# Nanobody swaps against a Bacillales acetyltransferase domain

The target is an N-acetyltransferase domain-containing protein from Bacillales. The site pairs its N-terminal segment, which includes a short strand, with a largely helical stretch further along the chain. The binder is a nanobody with three variable loops, CDR1 to CDR3.

All structures and effects here come from computer prediction, with nothing measured.

Target sequence: MEYHFVTKLSESQIEQLEKMFQVEWWTKGREFGDIKMMIENSDTIIGCCDPSNNELIGFTRVLTDYVYKAFIFDVIVKEPYRGKNLGRVLIDFVLETPSLQKVKHFELYCLPEMVSFYKKWDFSEELGELTFMRKVRK

Starting nanobody: EVQLVESGGGLVQAGESLRLSCAASGSISNAEFMGWYRQPPGKQREGVAAILGQDSTDYAESVKGRFAISKANAKNTVYLQMNSLRPEDTAVYYCKVRLNGESYWGQGTQVTVSS

Folding the sequences together gives this model.
């Protein structure tokens, strides 16, 4: 597996990310200009690229205060490249970042079928006395 | 299989500099991760510096501005330049490389900083 990993995306790769987002129901509908703003406001982004053509094939991003919380968002691997450990490498990359090593909680959303995958890093659905709440802007 | 060998450790006075090298037995040009960790006496191993992907570096707060990580792909080597050393930088320093989803560790090199 000879993939390249990057922390900055070219405009062409942002266009490719836009197309990747249309495949997944939780990212479908994201537009190029908003994706650029999203990337600019993410503390870390990680892209996985095919070195032969610089095609973007995997992505994730992190929002953090470097002390208490880091949220891992938008873990996506293109379907033809799934089952090749790329999702694991993306998560390992985040958790190995030295500036994040003091962060007390790493948090993410995932599909129910992905819970067992994330438990490999001791992610848990248990929030103790806390409950998750969401406001949807109408 | 990639083997990693650290070198460049030693005993130095506070305020001095050292440069650590990590020589790999194979190509590291496409490594997903290259980094330095350290284990201070009686403490757990902690991250120090990393090259993230192909285009970025990242540092623990305690060493930012004093340490610099770099690589020479032609020599299959990762470096850690350590400036303005302090007694609290005393540790065994380890190199880690992840290549093709597999992580490899060196055996470590001792750095001792006397006051």
């Amino acid at each position: 597996m000879e993939y390249h990993f990057v922390t900055k995306l070219s405009e062409s790769q942002i266009e490719q990310l836009e197309k990747m987002f249309q495949v997944e129901w939780w990212t479908k509908g994201r537009e190029f200009g908003d994706i650029k703003m999203m990337i600019e406001n993410s503390d870390t982004i990680i892209g996985c690229c095919d070195p032969s053509n610089n095609e973007l094939i995997g992505f994730t991003r992190v929002l953090t205060d470097y002390v208490y919380k880091a949220f891992i968002f938008d873990v996506i691997v293109k379907e033809p490249y799934r089952g090749k450990n790329l999702g694991r490498v993306l998560i390992d990359f985040v958790l190995e970042t030295p500036s994040l090593q003091k962060v007390k909680h790493f948090e993410l959303y995932c599909l129910p079928e992905m819970v067992s995958f994330y438990k490999k890093w001791d992610f848990s659905e248990e929030l103790g006395e806390l409950t998750f709440m969401r406001k949807v802007r109408k | 299989e990639v083997q990693l060998v650290e070198s460049g450790g030693g005993l130095v006075q506070a305020g001095e500099s050292l440069r650590l090298s990590c020589a790999a037995s194979g190509s590291i040009s496409n490594a997903e991760f290259m980094g330095w960790y350290r284990q201070p006496p009686g403490k757990q191993r902690e991250g120090v510096a990393a090259i993230l992907g192909q285009d970025s570096t990242d540092y623990a707060e305690s060493v930012k501005g004093r340490f610099a990580i770099s690589k020479a792909n032609a020599k299959n080597t990762v470096y850690l330049q350590m400036n303005s050393l302090r007694p609290e930088d005393t540790a065994v320093y380890y190199c880690k490389v992840r290549l093709n989803g597999e992580s490899y560790w060196g055996q470590g090199t001792q750095v001792t900083v006397s006051s």

Numbering is sequential along each chain rather than by an antibody scheme. Every swap is in the binder, and each round is compared with the working design, the best so far.

## Round 1: N30R and R98L

Binder Asn30 (CDR1) hydrogen-bonds to target Glu2, and binder Arg98 (CDR3) forms a salt bridge with target Glu96. Is this variant likely to gain or lose affinity?

Result: It is predicted to lose affinity.

Arg30 forms a salt bridge with target Glu2, but Leu98 only grazes target Val89. Giving up the bridge to target Glu96 may outweigh the gains, which include new hydrogen bonds from binder Tyr37 and Gly101.

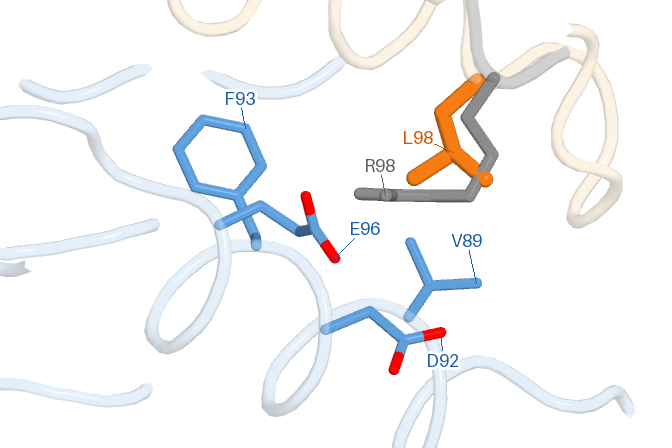
R98L near target Val89, Asp92, Phe93 and Glu96, with the old side chain gray, the new one orange and target residues blue. Here and below, any dashes link polar atoms that lie close in one sampled model; some don't hold up in repeat predictions, and the text doesn't count them.

## Round 2: L52D

Binder Leu52 (CDR2) rests against target Phe93. Does aspartate give better affinity?

Result: No, predicted affinity is far poorer.

The binder cannot be placed reliably. Burying a charge beside an aromatic ring probably costs too much lost hydration.

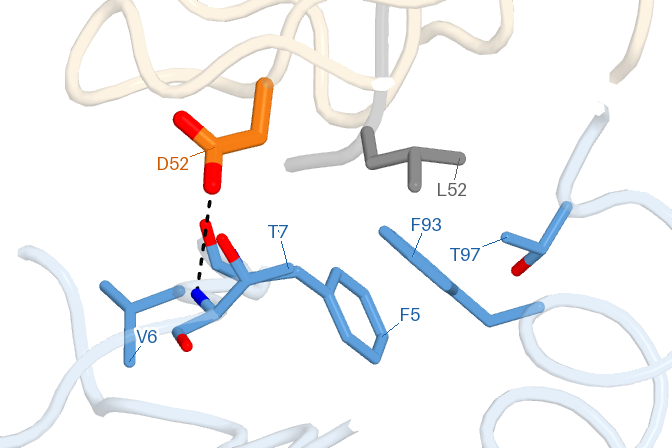
L52D with target Phe5, Val6, Thr7, Phe93 and Thr97.

## Round 3: F33W and N100R

Binder Phe33 (CDR1) lies against target Glu96, and binder Asn100 (CDR3) hydrogen-bonds to the backbone of target Met1. Is the pair affinity-enhancing, affinity-reducing or neutral?

Result: Affinity-enhancing, by prediction. Both swaps enter the working design.

Trp33 keeps the contact with target Glu96, while Arg100 forms a salt bridge with target Glu2. A larger ring and a complementary charge could each help.

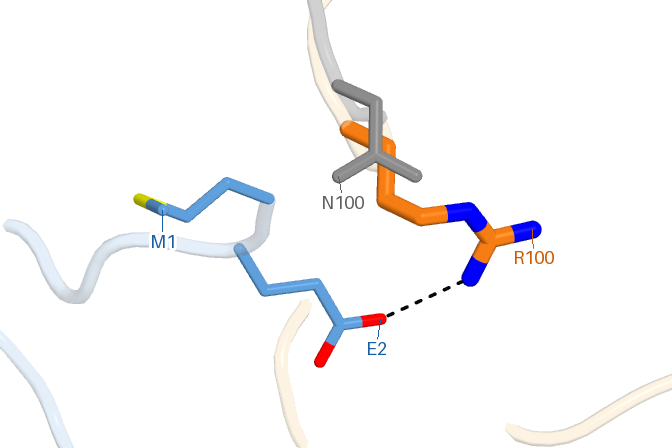
N100R with target Met1 and Glu2.

## Round 4: G53L and D55W

In CDR2, Gly53 skims target Phe5 and Phe93. Binder Asp55 touches target Val6 and Thr7, hydrogen-bonding to the Thr7 side chain and the Thr7 and Lys8 backbone. Do the swaps improve, impair or maintain binding?

Result: They are expected to impair it severely.

No dependable binding arrangement emerges. Two bulky side chains may crowd the loop, and tryptophan cannot reproduce aspartate's hydrogen bonds.

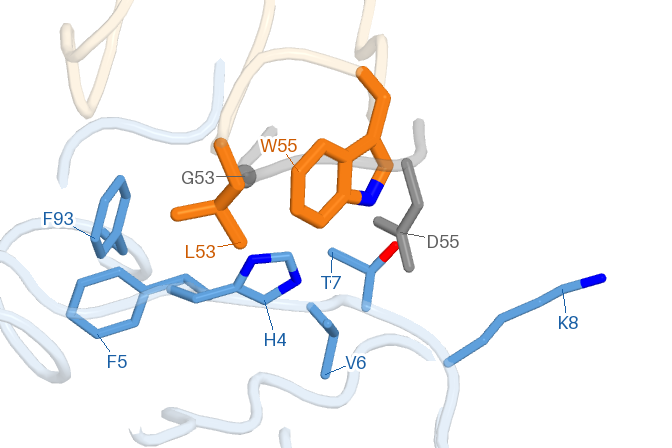
G53L and D55W with target His4 through Lys8 and Phe93.

## Round 5: L52T and R100N

Binder Leu52 contacts target Thr7 and Phe93, and binder Arg100 pairs with target Glu2. Is it true that this variant and the working design bind about equally?

Result: True, as modelled. Neither swap is kept.

Asn100 loses the salt bridge. Thr52 stays against target Phe93 and adds packing and a backbone hydrogen bond at target Phe5, though binder Gln54 and Asp55 lose some contacts. Gains and losses may cancel.

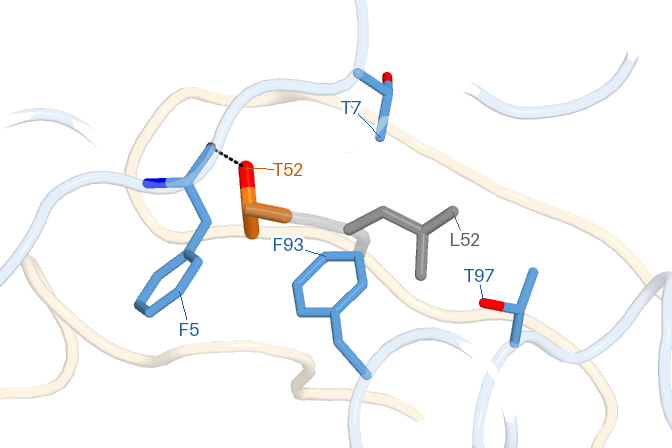
L52T with target Phe5, Thr7, Phe93 and Thr97.

## Round 6: D55L and K96R

Binder Asp55 holds target Val6 through Lys8, and binder Lys96 (CDR3) forms a salt bridge with target Glu96. Should affinity rise or fall?

Result: It is predicted to fall.

Arg96 preserves the bridge, but Leu55 makes no lasting contact, and binder Gln54 loses its backbone bond to target Phe5. Weaker anchoring of CDR2 is the likelier cause.

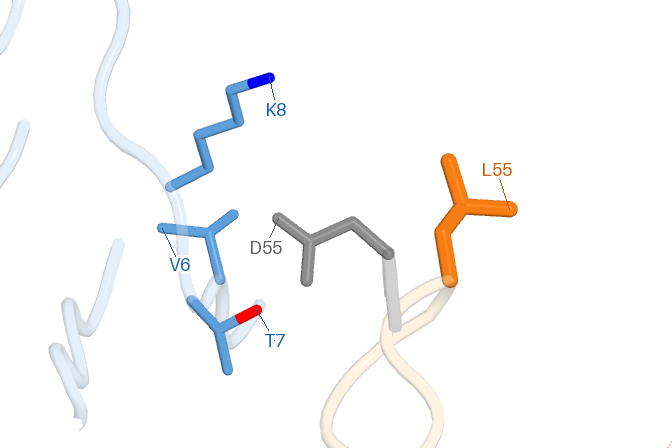
D55L with target Val6, Thr7 and Lys8.

## Round 7: E32L

Binder Glu32 (CDR1) leans on target Phe5. Does leucine give better affinity?

Result: No, computed affinity is poorer.

Leu32 touches target Phe5 and Val89, but binder Asn30 and Asp55 lose hydrogen bonds. The hydrophobic contact may come at the price of a shifted fit.

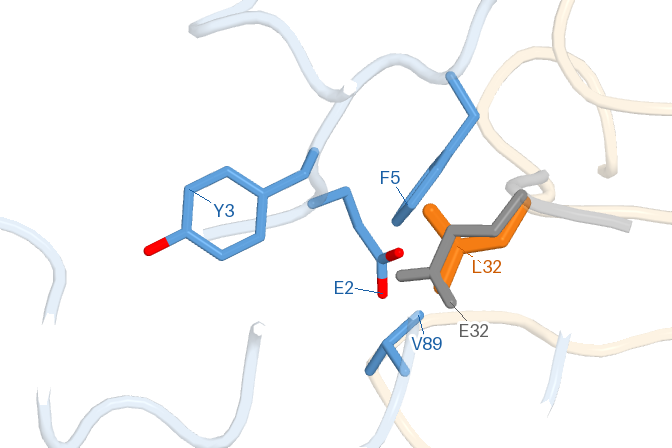
E32L with target Glu2, Tyr3, Phe5 and Val89.

## Round 8: D55N and Y59M

Binder Asp55 bonds to target Thr7 and Lys8, while binder Tyr59 (CDR2) brushes target Pro98 and Ser99. Does the pair enhance affinity, reduce it or leave it alone?

Result: It reduces predicted affinity.

Met59 remains peripheral, and Asn55 loses its hold. Asparagine is about aspartate's size but uncharged, which suggests that the carboxylate matters.

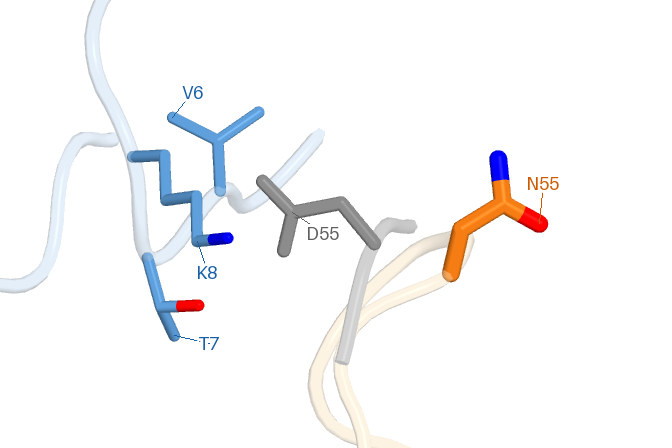
D55N with target Val6, Thr7 and Lys8.

## Round 9: D55E and G101P

Binder Asp55 grips target Val6 through Lys8, and the backbone of binder Gly101 (CDR3) hydrogen-bonds to target Arg88. Is binding improved, impaired or maintained?

Result: It is predicted to be maintained. The working design stays.

Neither new residue keeps a stable contact. Fresh packing by binder Glu32, Trp33 and Leu52 may compensate, or the retained charge may help, but the contacts leave this unsettled.

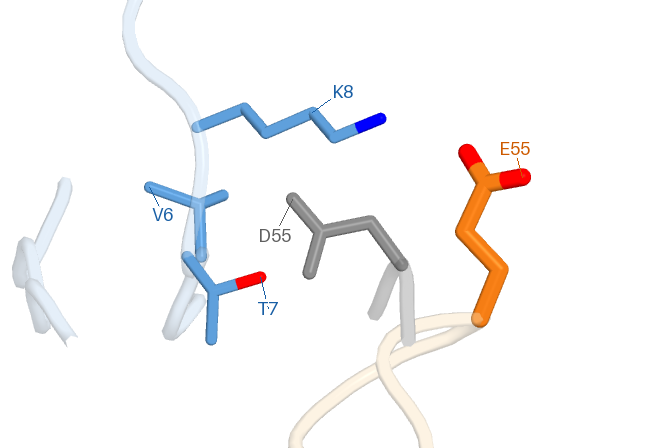
D55E with target Val6, Thr7 and Lys8.

## Round 10: W33F and Q54L

Binder Trp33 lies against target Glu96. Binder Gln54 (CDR2) touches target His4 and bonds backbone to backbone with target Phe5. True or false: the variant binds about as well as the working design?

Result: False; it is predicted to bind worse.

Phe33 and Leu54 keep the same partners, so the contacts do not explain the drop.

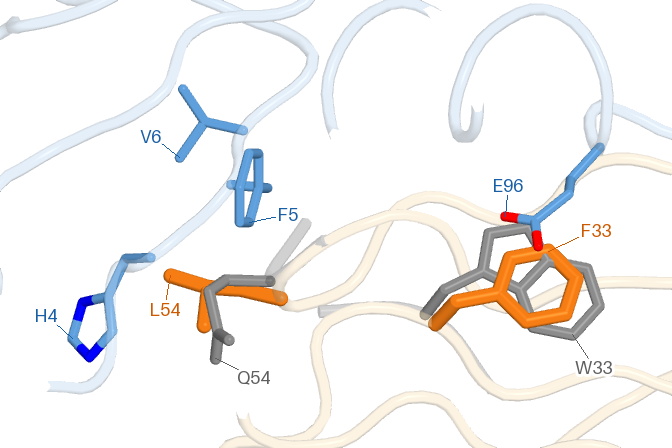
W33F and Q54L with target His4, Phe5, Val6 and Glu96.

## Round 11: S56G

Binder Ser56 (CDR2) hydrogen-bonds to target Thr7. Is a gain or a loss of affinity more likely?

Result: A gain is predicted, and S56G joins the working design.

Gly56 hardly reaches target Thr7, while binder Trp33 gains a hydrogen bond to the target's Glu96 backbone. Glycine's backbone freedom may let CDR2 settle more comfortably.

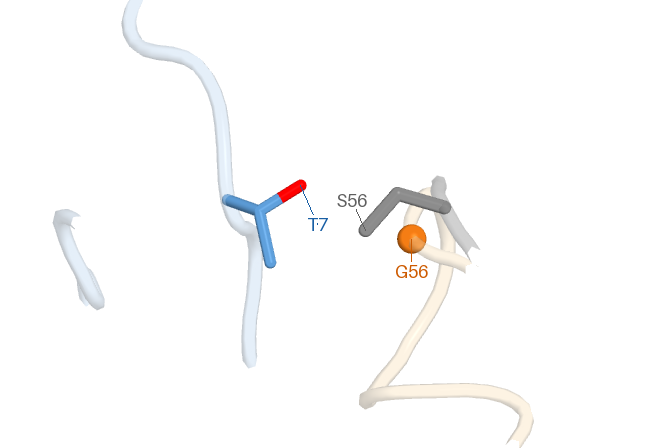
S56G with target Thr7.

## Round 12: G53L and G56V

Binder Gly53 sits lightly against target Phe5 and Phe93, and binder Gly56 against target Thr7. Do these swaps give better affinity?

Result: No, modelled affinity is far poorer.

The complex becomes uncertain. Both variants containing G53L behave this way, suggesting little room at that position, although it is never changed alone.

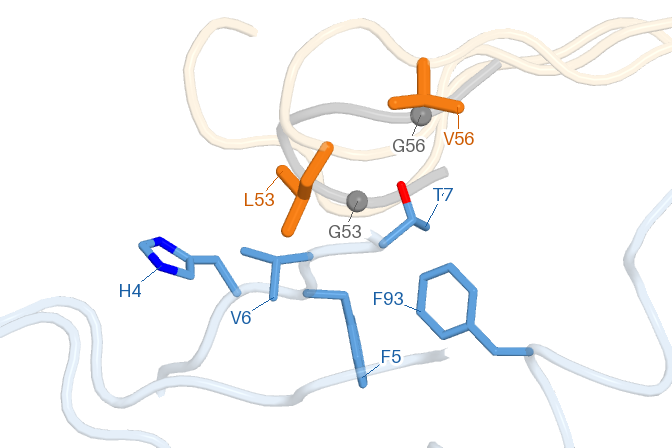
G53L and G56V with target His4 through Thr7 and Phe93.

## Round 13: E32Q and G101L

Binder Glu32 contacts target Phe5, and binder Gly101 now only grazes target Arg88. Is the pair enhancing, reducing or neutral for affinity?

Result: Enhancing, in the prediction. Both swaps are carried forward.

Gln32 keeps its contact and hydrogen-bonds to the target's Tyr3 backbone. Leu101 nestles against target Phe5, Leu86 and Val89, its backbone bonding to target Arg88. Binder Arg98 adds a salt bridge with target Asp92. Covering a hydrophobic patch and removing a negative charge near acidic target residues could both contribute.

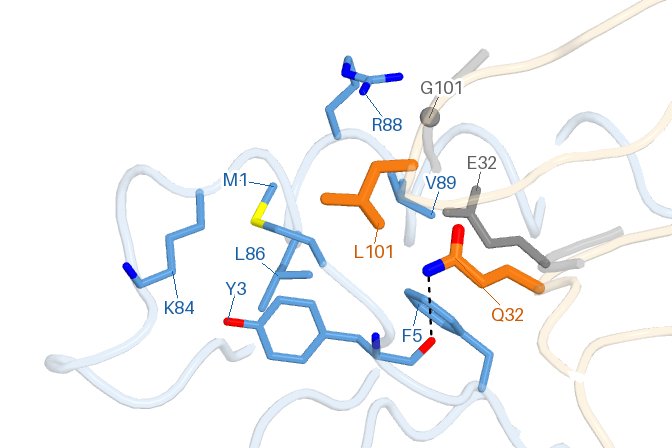
E32Q and G101L with target Met1, Tyr3, Phe5, Lys84, Leu86, Arg88 and Val89.

## Round 14: D55N and D58T

Binder Asp55 bonds to target Thr7 and Lys8. Binder Asp58 (CDR2) lies along target Thr97 through Ser99, hydrogen-bonding to Ser99. Will binding improve, suffer or hold?

Result: It is expected to suffer.

Thr58 preserves the hydrogen bonds, but Asn55 again disengages, and binder Gln54 loses its contacts with the target strand. Position 55 is the likelier source.

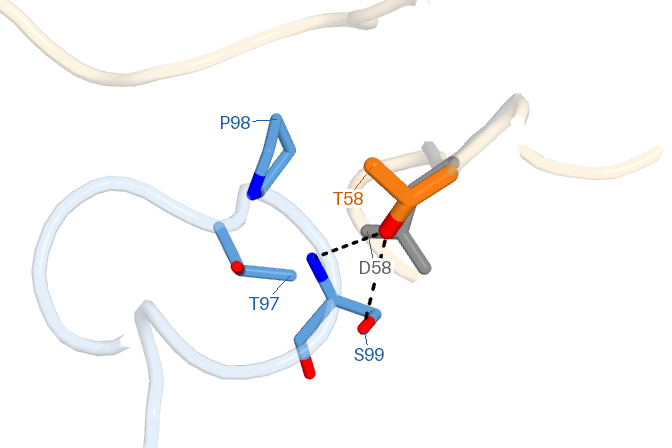
D58T with target Thr97, Pro98 and Ser99.

## Round 15: Q54L and G56Y

Binder Gln54 meets target His4 and Phe5, and binder Gly56 skims target Thr7. Is it true that binding stays about equal?

Result: False; predicted binding is worse.

Tyr56 presses against target Thr7, but Leu54 loses the backbone bond, and binder Asp55 loses its hydrogen bonds to target Thr7. The swaps may pry CDR2 from the strand.

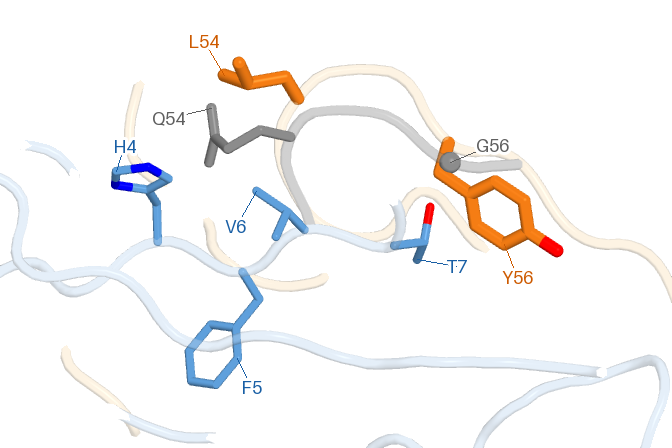
Q54L and G56Y with target His4 through Thr7.

## Round 16: Y59N

Binder Tyr59 brushes target Pro98 and Ser99. Is asparagine likely to gain or lose affinity?

Result: Neither; predicted affinity holds, and the swap is not kept.

Asn59 makes equally faint contact, so this position probably contributes little.

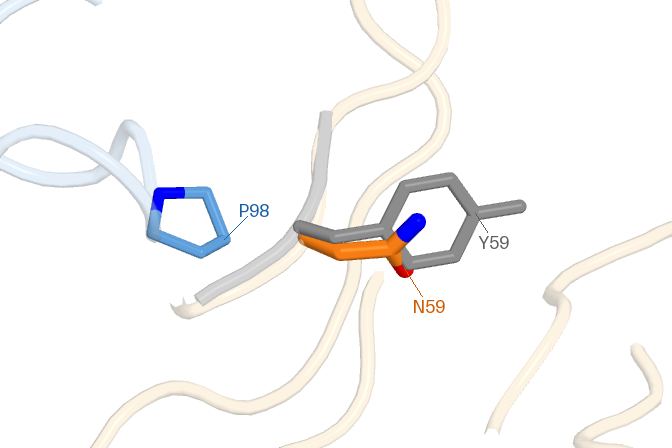
Y59N with target Pro98.

## Round 17: T57L

Binder Thr57 (CDR2) has no persistent contact with the target. Does leucine give better affinity?

Result: No, predicted affinity is about equal. The working design stays.

Leu57 also stays clear of the target, which probably explains the indifference.

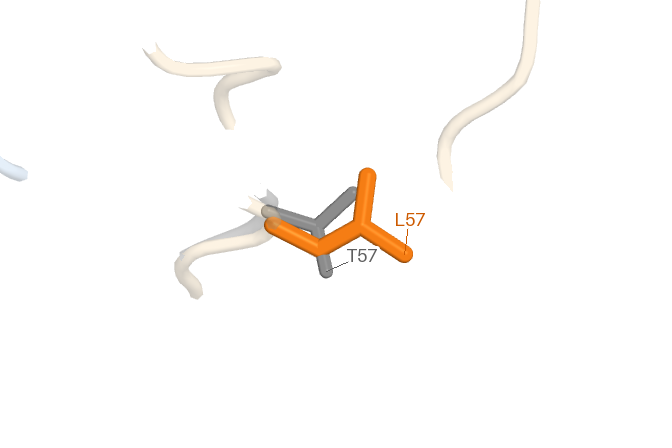
T57L, with no target residue close enough to be drawn.

## The best design

The best design comes from round 13 and carries E32Q, F33W, S56G, N100R and G101L. It is predicted to bind far better than the starting nanobody, with a confidently modelled interface.

Final nanobody: EVQLVESGGGLVQAGESLRLSCAASGSISNAQWMGWYRQPPGKQREGVAAILGQDGTDYAESVKGRFAISKANAKNTVYLQMNSLRPEDTAVYYCKVRLRLESYWGQGTQVTVSS

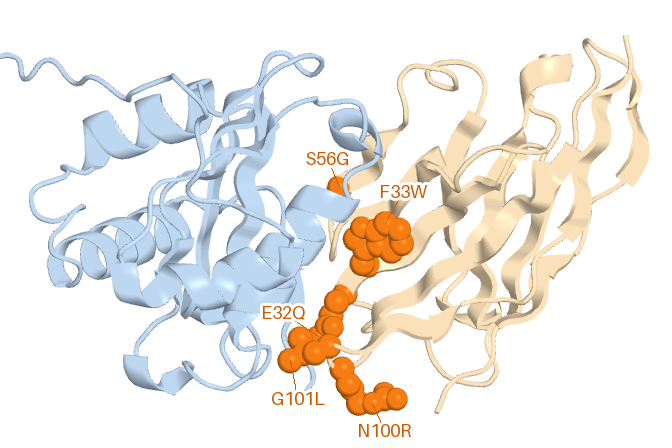
The final complex, with the target pale blue, the binder pale orange and side chains that differ from the start as orange spheres.

## What this target wants

The predictions favor positive side chains facing the target's acids: binder Lys96 and Arg98 at target Glu96, Arg98 also at target Asp92, and Arg100 at target Glu2. They favor nonpolar bulk over its hydrophobic patches, with binder Leu101 against target Phe5, Leu86 and Val89, and binder Trp33 and Leu52 against target Phe93.

Along the target's N-terminal segment, they favor polar residues at binder 32, 54 and 55 (glutamine, glutamine and aspartate), with glycine at 53 and 56. Binder Asp58 supplies hydrogen bonds to target Ser99, while binder positions 57 and 59 appear tolerant.

They disfavor aspartate at binder 52 and leucine at 32. Bulk at 53 or 56, leucine at 54 or 98, and uncharged residues at 55 also look unfavorable, though that evidence comes only from paired swaps.